# Fitting a minibinder to a LytTR family protein from Paenibacillus

The surface our binder covers is a largely hydrophobic patch where several strands meet a helix, with acidic side chains around its rim. It belongs to a LytTR family transcriptional regulator DNA-binding domain-containing protein from Paenibacillus, and the sequence here may be just one domain. The binder is a 65-residue minibinder that lays two helices across the patch.

Target sequence: MKIPAFKKNSKNDEVTWVDVETDLLILTIRSGDLVIETEDGTFELPNSLDEWAAVLEPYGFERSDRNCIVKLDRIVHHDEEVKLIYFDEKADSKRLSATVSNKRWGRIKEFLKLRRQRD

Starting binder: NEEERVEMAKKFLSVIREALRNKEIDGKEHYQFLKILKEEEEEEEDPNEEIIELLEEIIEVAKSQ

Here is the predicted structure of the unmutated complex.
């Protein structure tokens, strides 16, 4: 499914089409705005994080923190000491990282354990 | 700010509507997503009637494909 997204700080009419199955990695609330991260850049969407959680649940997205939703199958690395997950191979991109709340950390670890066992 | 959010939502939906009418995206893929957005707006304490009407129109376009 492809959705139009708006480039952050762009003129209002510039649209980039984002595929929720292949391109979309992270959704966050940042200063009241819904911001999305892809491999190709940062964009904005309308609506609330709760609305997008409902829409994206069938596509393997799950809430990692109060203000953050992530695509579980796209997690590349995790760091238990700081409770971060990474979507880049080097695990050094702040943009391609997400926080995980303490109450959700166990679920994320279990998912990654089960995925590793499938391989 | 609510006015900016509504304007962004209207632009977002207008882009989807045109893409559906031009068959650039698939109505079957977007149908369920559009219904969820309509249901969420209808459940708000102060639903925006323009957004709901726009969603209803776009859902009909998606169904006609």
């Amino acid at each position: 499914m492809k959705i139009p997204a708006f480039k952050k700080n762009s003129k209002n009419d510039e649209v980039t089409w984002v595929d929720v199955e292949t391109d979309l990695l992270i959704l966050t609330i940042r200063s009241g705005d819904l911001v999305i991260e892809t491999e190709d850049g940062t964009f904005e969407l309308p609506n609330s994080l709760d609305e997008w959680a409902a829409v994206l649940e069938p596509y393997g997205f799950e809430r990692s923190d109060r203000n953050c939703i992530v695509k579980l199958d796209r997690i590349v690395h995790h760091d238990e000491e700081v409770k971060l997950i990474y979507f880049d191979e080097k695990a050094d991109s702040k943009r391609l990282s997400a926080t995980v709340s303490n109450k959700r950390w166990g679920r994320i670890k279990e998912f990654l354990k089960l995925r590793r066992q499938r391989d | 700010n609510e006015e900016e959010r509504v304007e962004m939502a209207k632009k977002f939906l207008s882009v989807i509507r045109e893409a559906l009418r031009n068959k650039e995206i698939d109505g079957k893929e977007h149908y369920q997503f559009l219904k969820i957005l309509k249901e969420e707006e209808e459940e708000e304490e102060d639903p925006n009637e323009e957004i709901i009407e726009l969603l209803e129109e776009i859902i009909e376009v998606a169904k006609s494909q």

The binder's first helix lies over the target's Pro4, Phe6, Trp17, Leu45 and Pro46. Its second runs from the target's Met1 and Ile3 toward Glu51, Trp52 and Val55.

Every structure and binding outcome here is computed, not measured. Each step makes one or two substitutions in the template, the best design so far.

## I25V and F33Y

Is the I25V, F33Y variant predicted to bind more tightly than the template? No, less tightly.

In the binder's loop, Val25 touches the target's Trp17 just as Ile25 does. On the second helix, the binder's Phe33 sits among the target's Met1, Ile3, Trp52 and Val55, but Tyr33 loses Trp52. The binder's His30 also leaves Met1. A hydroxyl may be unwelcome in this oily spot, though either substitution could be responsible. The starting design remains the template.

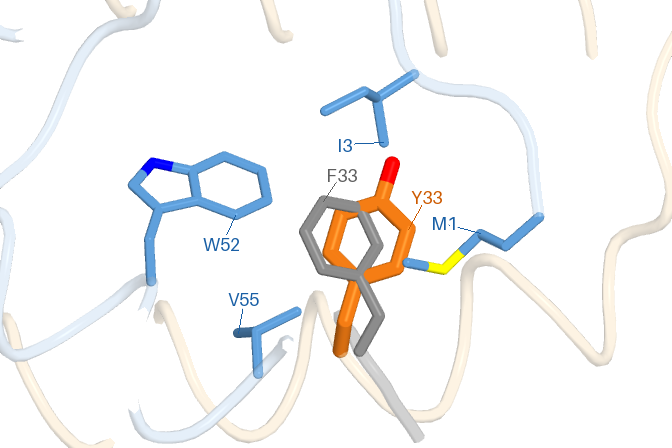
F33Y, with the old side chain in gray, the new one in orange and the target's Met1, Ile3, Trp52 and Val55 in blue. In every panel, a dashed line is a polar contact in that particular model; the discussion ignores those that don't recur across predictions.

## E29L and F33Y

What is the predicted net effect of pairing E29L with F33Y? A large loss in binding.

The binder's Glu29, on the second helix, lies near the target's like-charged Glu21. Leucine removes that pairing and packs against the target's Met1, which sounds attractive. Yet Tyr33 again misses Trp52, and the binder's His30 again leaves Met1. Any relief from repulsion seems too little to compensate, and the pair is dropped.

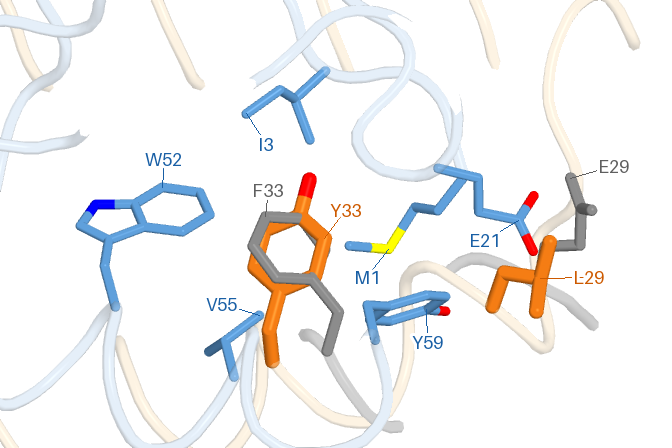
F33Y and E29L beside the target's Met1, Ile3, Glu21, Trp52, Val55 and Tyr59.

## M8R and I16W

Up, down or flat: where do M8R and I16W take predicted binding? Down.

On the first helix, the binder's Met8 rests against the target's Phe6, Glu44, Leu45 and Pro46. Arg8 forms salt bridges with the target's Asp13 and Glu44 but gives up Leu45 and Pro46. The binder's Trp16 keeps isoleucine's contact with Pro4 and adds Trp17 and Trp52, while its neighbor Val15 loses Pro4. Exposed salt bridges may be poor payment for hydrophobic packing, or the tryptophan may crowd the helix. Neither is kept.

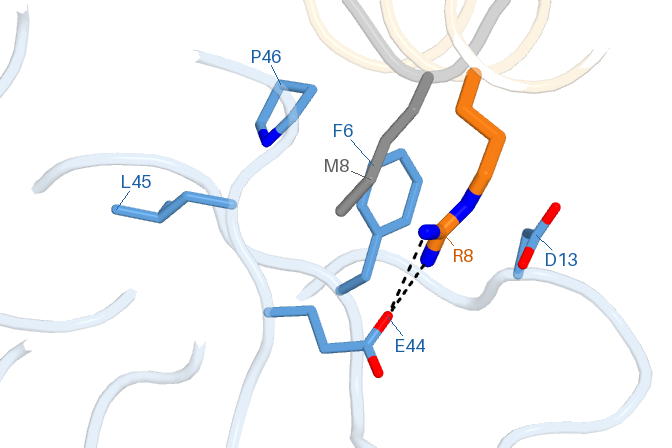
M8R with the target's Phe6, Asp13, Glu44, Leu45 and Pro46.

## A19N and E40W

Should we expect the A19N, E40W variant to keep, gain or lose binding? It is likely to lose a great deal.

Asn19 still touches the target's Trp17, though it puts a polar amide where a methyl group sat. On the second helix, Trp40 reaches past Glu51, the glutamate's partner, to the target's Asn47, Trp52 and Val55. Meanwhile the binder's Ile36 loses the target's Ala54. The bulky ring may be displacing its neighbors, but its effect cannot be separated from the asparagine's. The template stands.

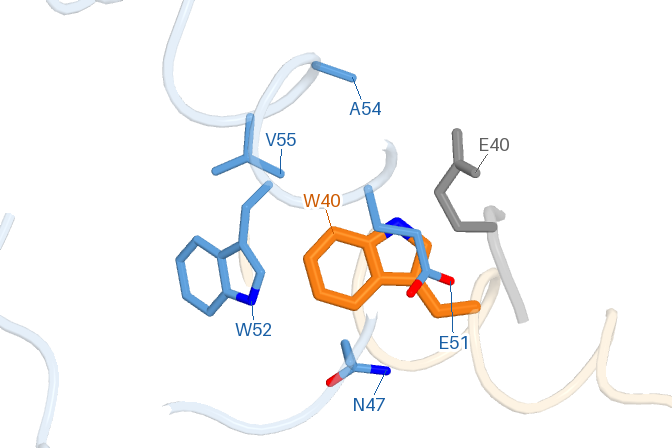
E40W with the target's Asn47, Glu51, Trp52, Ala54 and Val55.

## E29D and F33Y

Does the E29D, F33Y variant bind more tightly than the template in the model? No, far less tightly.

The shorter Asp29 is no longer near the target's Glu21 and only grazes Met1. Tyr33 now misses both Ile3 and Trp52, and the binder's His30 and Ile36 lose Met1 and Ala54, respectively. This pair is discarded too. Each variant carrying Tyr33 loses the Trp52 contact, which casts suspicion on the tyrosine, although it is never tested alone.

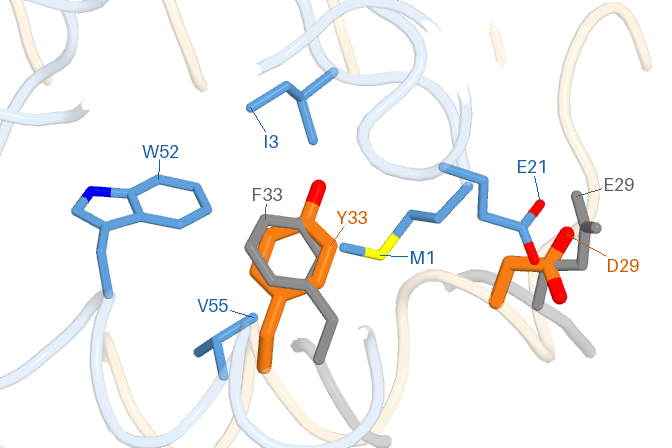
F33Y and E29D near the target's Met1, Ile3, Glu21, Trp52 and Val55.

## K11R

What net effect does K11R have on computed binding? Essentially none.

The binder's Lys11, on the first helix, lies against the target's Phe6, and arginine does the same. Both offer a long stalk with a positive tip, so they plausibly do the same job. Lysine stays.

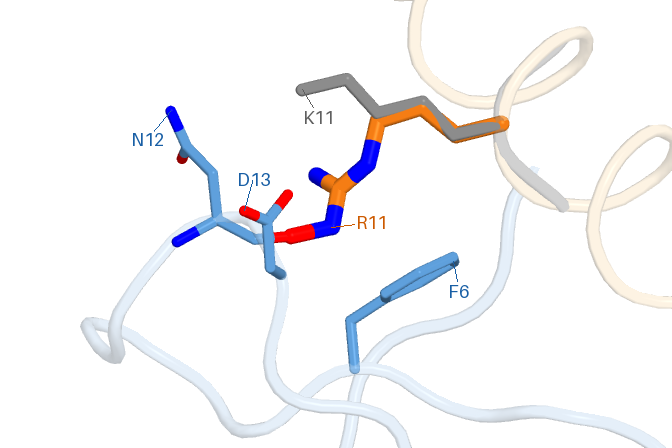
K11R beside the target's Phe6, Asn12 and Asp13.

## F12W and E29Y

With F12W and E29Y, does predicted binding go up, go down or stay flat? It goes down.

The binder's Phe12 nestles among the target's Ile3, Pro4, Phe6, Leu45, Pro46 and Trp52. Tryptophan adds a hydrogen bond to the Pro4 backbone but loses Ile3 and Leu45, suggesting that the larger ring sits differently. Tyr29 removes the charge near Glu21 yet hardly reaches Met1. Either could account for the decline, and neither is carried forward.

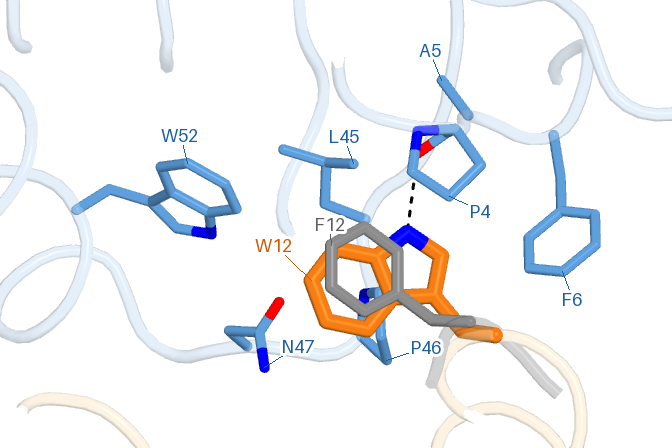
F12W among the target's Pro4, Ala5, Phe6, Leu45, Pro46, Asn47 and Trp52.

## M8F

Is the M8F variant expected to keep, gain or lose binding? It is likely to gain.

Phe8 touches the same target residues as methionine: Phe6, Glu44, Leu45 and Pro46. With the partners unchanged, the explanation may lie in the fit, since a flat, rigid ring can cover a hydrophobic surface while giving up less flexibility. This variant becomes the template.

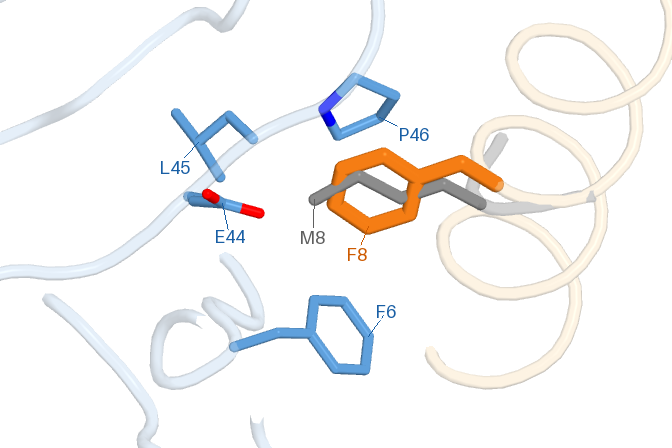
M8F against the target's Phe6, Glu44, Leu45 and Pro46.

## I16V and F33L

Is the I16V, F33L variant modelled to bind more tightly than the new template? No, much less tightly.

The model cannot place this binder with confidence, so there are no new contacts to read. Both substitutions shrink hydrophobic side chains: Ile16 over the target's Pro4, and Phe33 among Met1, Ile3, Trp52 and Val55. Together they may leave the interface underfilled. Both are set aside.

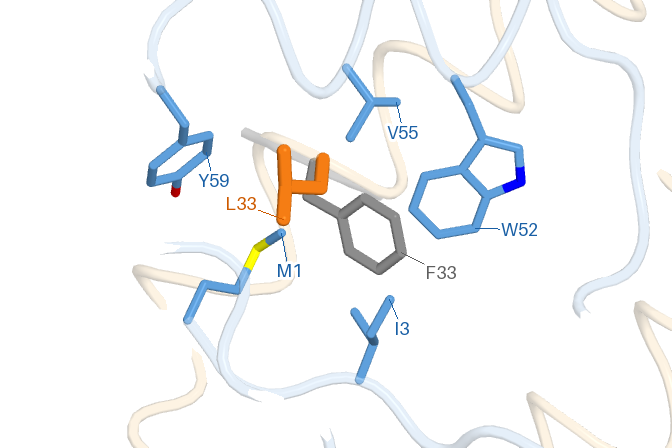
F33L, with the variant laid onto the earlier design's pose, beside the target's Met1, Ile3, Trp52, Val55 and Tyr59.

## I36A and E40A

What is the net effect of introducing I36A and E40A? A predicted gain in binding.

Both sit on the binder's second helix, facing the target's helix. Ala36 keeps isoleucine's contact with Val55 and lets go of Ala54. Ala40 still touches Glu51, without bringing a negative charge to it. Farther along, the binder's Glu29 now packs against the target's Met1 and hydrogen-bonds to its backbone. Smaller side chains may let the helix settle better, though the credit belongs to the pair. Both join the template.

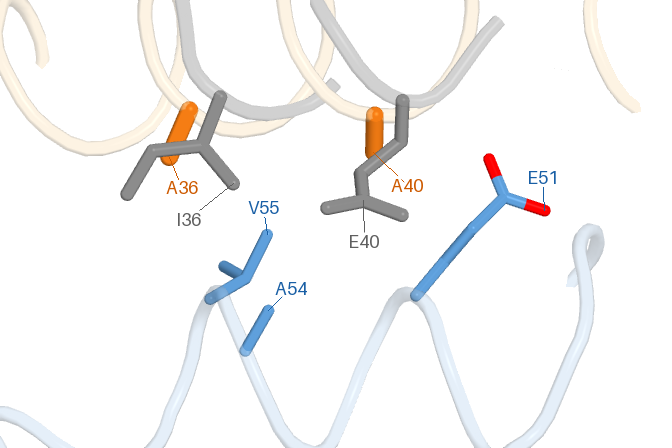
I36A and E40A facing the target's Glu51, Ala54 and Val55.

## E29Y

Up, down or flat: what does E29Y alone do to computed binding? Down, and steeply.

Tyrosine gives up Glu29's hydrogen bond and packing with the target's Met1, leaving only a glancing touch. In this template, those contacts appear to be worth more than escaping the like charge of Glu21. Glutamate stays.

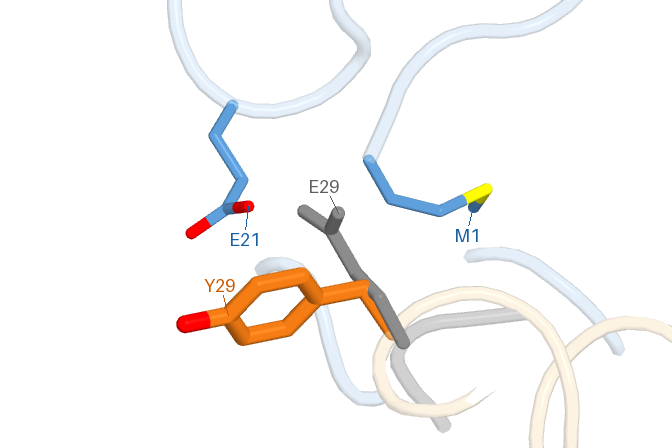
E29Y with the target's Met1 and Glu21.

## F8Y and I25A

Would the F8Y, I25A variant be expected to keep, gain or lose binding? It would probably lose heavily.

Tyr8 retains the target's Phe6, Leu45 and Pro46 but not Glu44. Ala25 makes no lasting contact where isoleucine rested against Trp17, and the binder's nearby Glu29 loses its hold on Met1. The loop may need that larger side chain as an anchor, although the added hydroxyl at position 8 could also contribute. The template is unchanged.

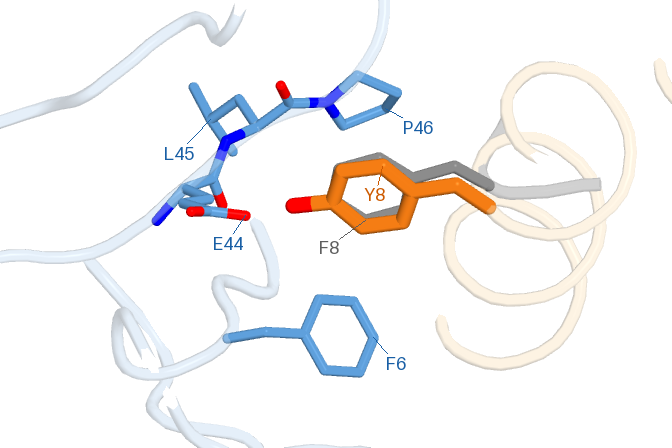
F8Y with the target's Phe6, Glu44, Leu45 and Pro46.

## F12I and E29Y

Does the prediction have the F12I, E29Y variant binding more tightly than the template? No, far less tightly.

No reliable bound arrangement emerges. Isoleucine replaces the ring that spans the target's Ile3, Phe6, Trp52 and their neighbors, and may fill that space poorly. But E29Y already causes a large predicted loss alone, so the cost of F12I is uncertain. Neither is adopted.

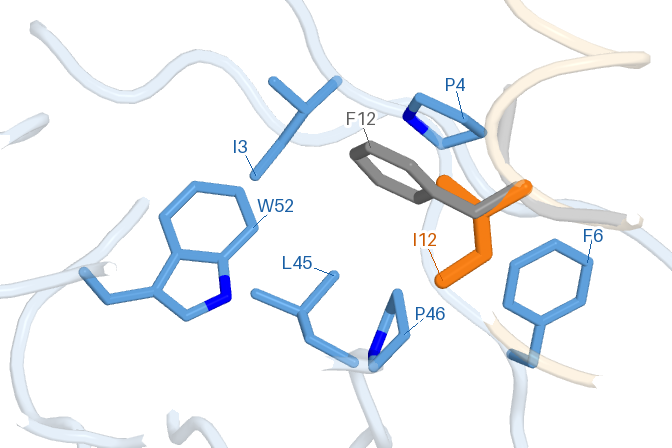
F12I, with the variant laid onto the earlier design's pose, among the target's Ile3, Pro4, Phe6, Leu45, Pro46 and Trp52.

## A19I and F33W

What do A19I and F33W do to modelled binding on balance? They bring a large net loss.

Ile19 touches the target's Trp17, as alanine does. Trp33 keeps Met1, Ile3 and Trp52 but trades Val55 for Pro4. On the first helix, the binder's Phe12 loses Ile3 and Trp52, and its Val15 loses Pro4. Extra bulk at either position may be prying that helix away. The pair is rejected.

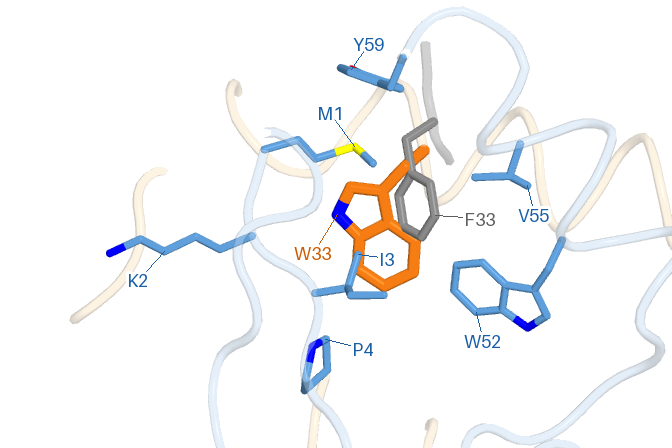
F33W with the target's Met1, Lys2, Ile3, Pro4, Trp52, Val55 and Tyr59.

## V15L and E41H

Do V15L and E41H send predicted binding up, send it down or leave it flat? Up.

The binder's Leu15 keeps valine's contacts with the target's Pro4 and Val15, and exchanges Trp17 for Phe6. On the second helix, His41 replaces a like-charge encounter with the target's Glu51 with a hydrogen bond to it. The binder's own Glu44 also gains a hydrogen bond to the target's Ser48 and packs against Glu51, despite coming near Asp50. Both substitutions make chemical sense, but their shares are unknown. Both enter the template.

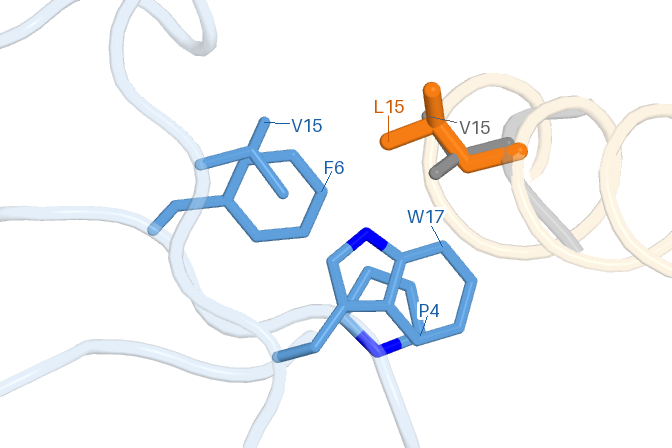
V15L with the target's Pro4, Phe6, Val15 and Trp17.

## R5K

Is the R5K variant likely to keep, gain or lose binding? It is expected to keep it.

Early in the first helix, the binder's Arg5 only brushes the target's Gly32, and so does lysine. A conservative change this peripheral probably has little to disturb. Arginine stays.

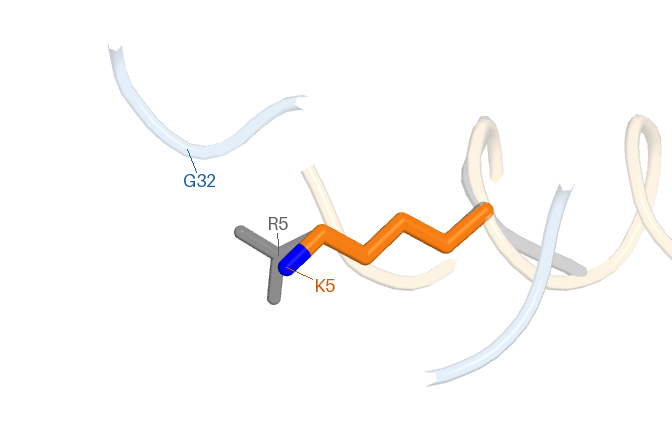
R5K near the target's Gly32.

## What this target wants from a binder

The best design carries M8F, V15L, I36A, E40A and E41H. It is predicted to bind far better than the starting design, and its interface is modelled with confidence.

Final binder: NEEERVEFAKKFLSLIREALRNKEIDGKEHYQFLKALKEAHEEEEDPNEEIIELLEEIIEVAKSQ

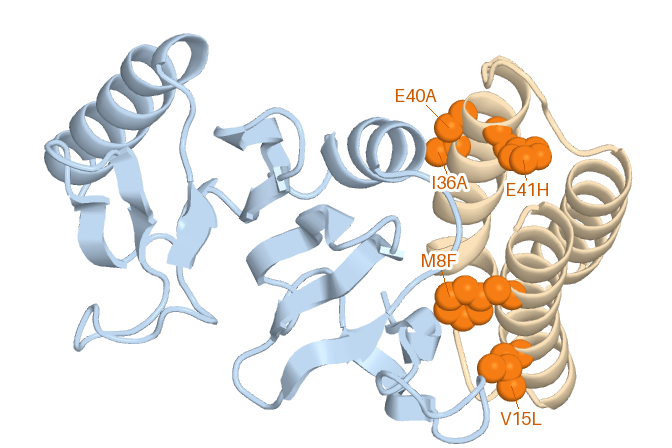
The whole final complex, with the target in pale blue, the binder in pale orange and the side chains that differ from the start as orange spheres.

The predictions favor a hydrophobic center built on binder phenylalanines: Phe8 over the target's Phe6, Leu45 and Pro46, Phe12 between Pro4 and Trp52, and Phe33 between Met1 and Val55. Around them, the binder's Leu15 and Ile16 cover Pro4, while Ala19 and Ile25 meet Trp17. Variants with other side chains at 12 or 33 all fare worse, though always alongside another substitution.

Along the target's helix, the predictions favor small side chains at binder positions 36 and 40, and a hydrogen-bonding partner for Glu51, such as histidine, at 41. They also favor keeping the binder's Glu29 for its hold on Met1. Positions 5 and 11 accept lysine or arginine.

The changes they suggest avoiding are extra bulk or polar groups in the hydrophobic center, shrinking the side chains that fill it, and acids at 40 and 41 facing the target's Glu51.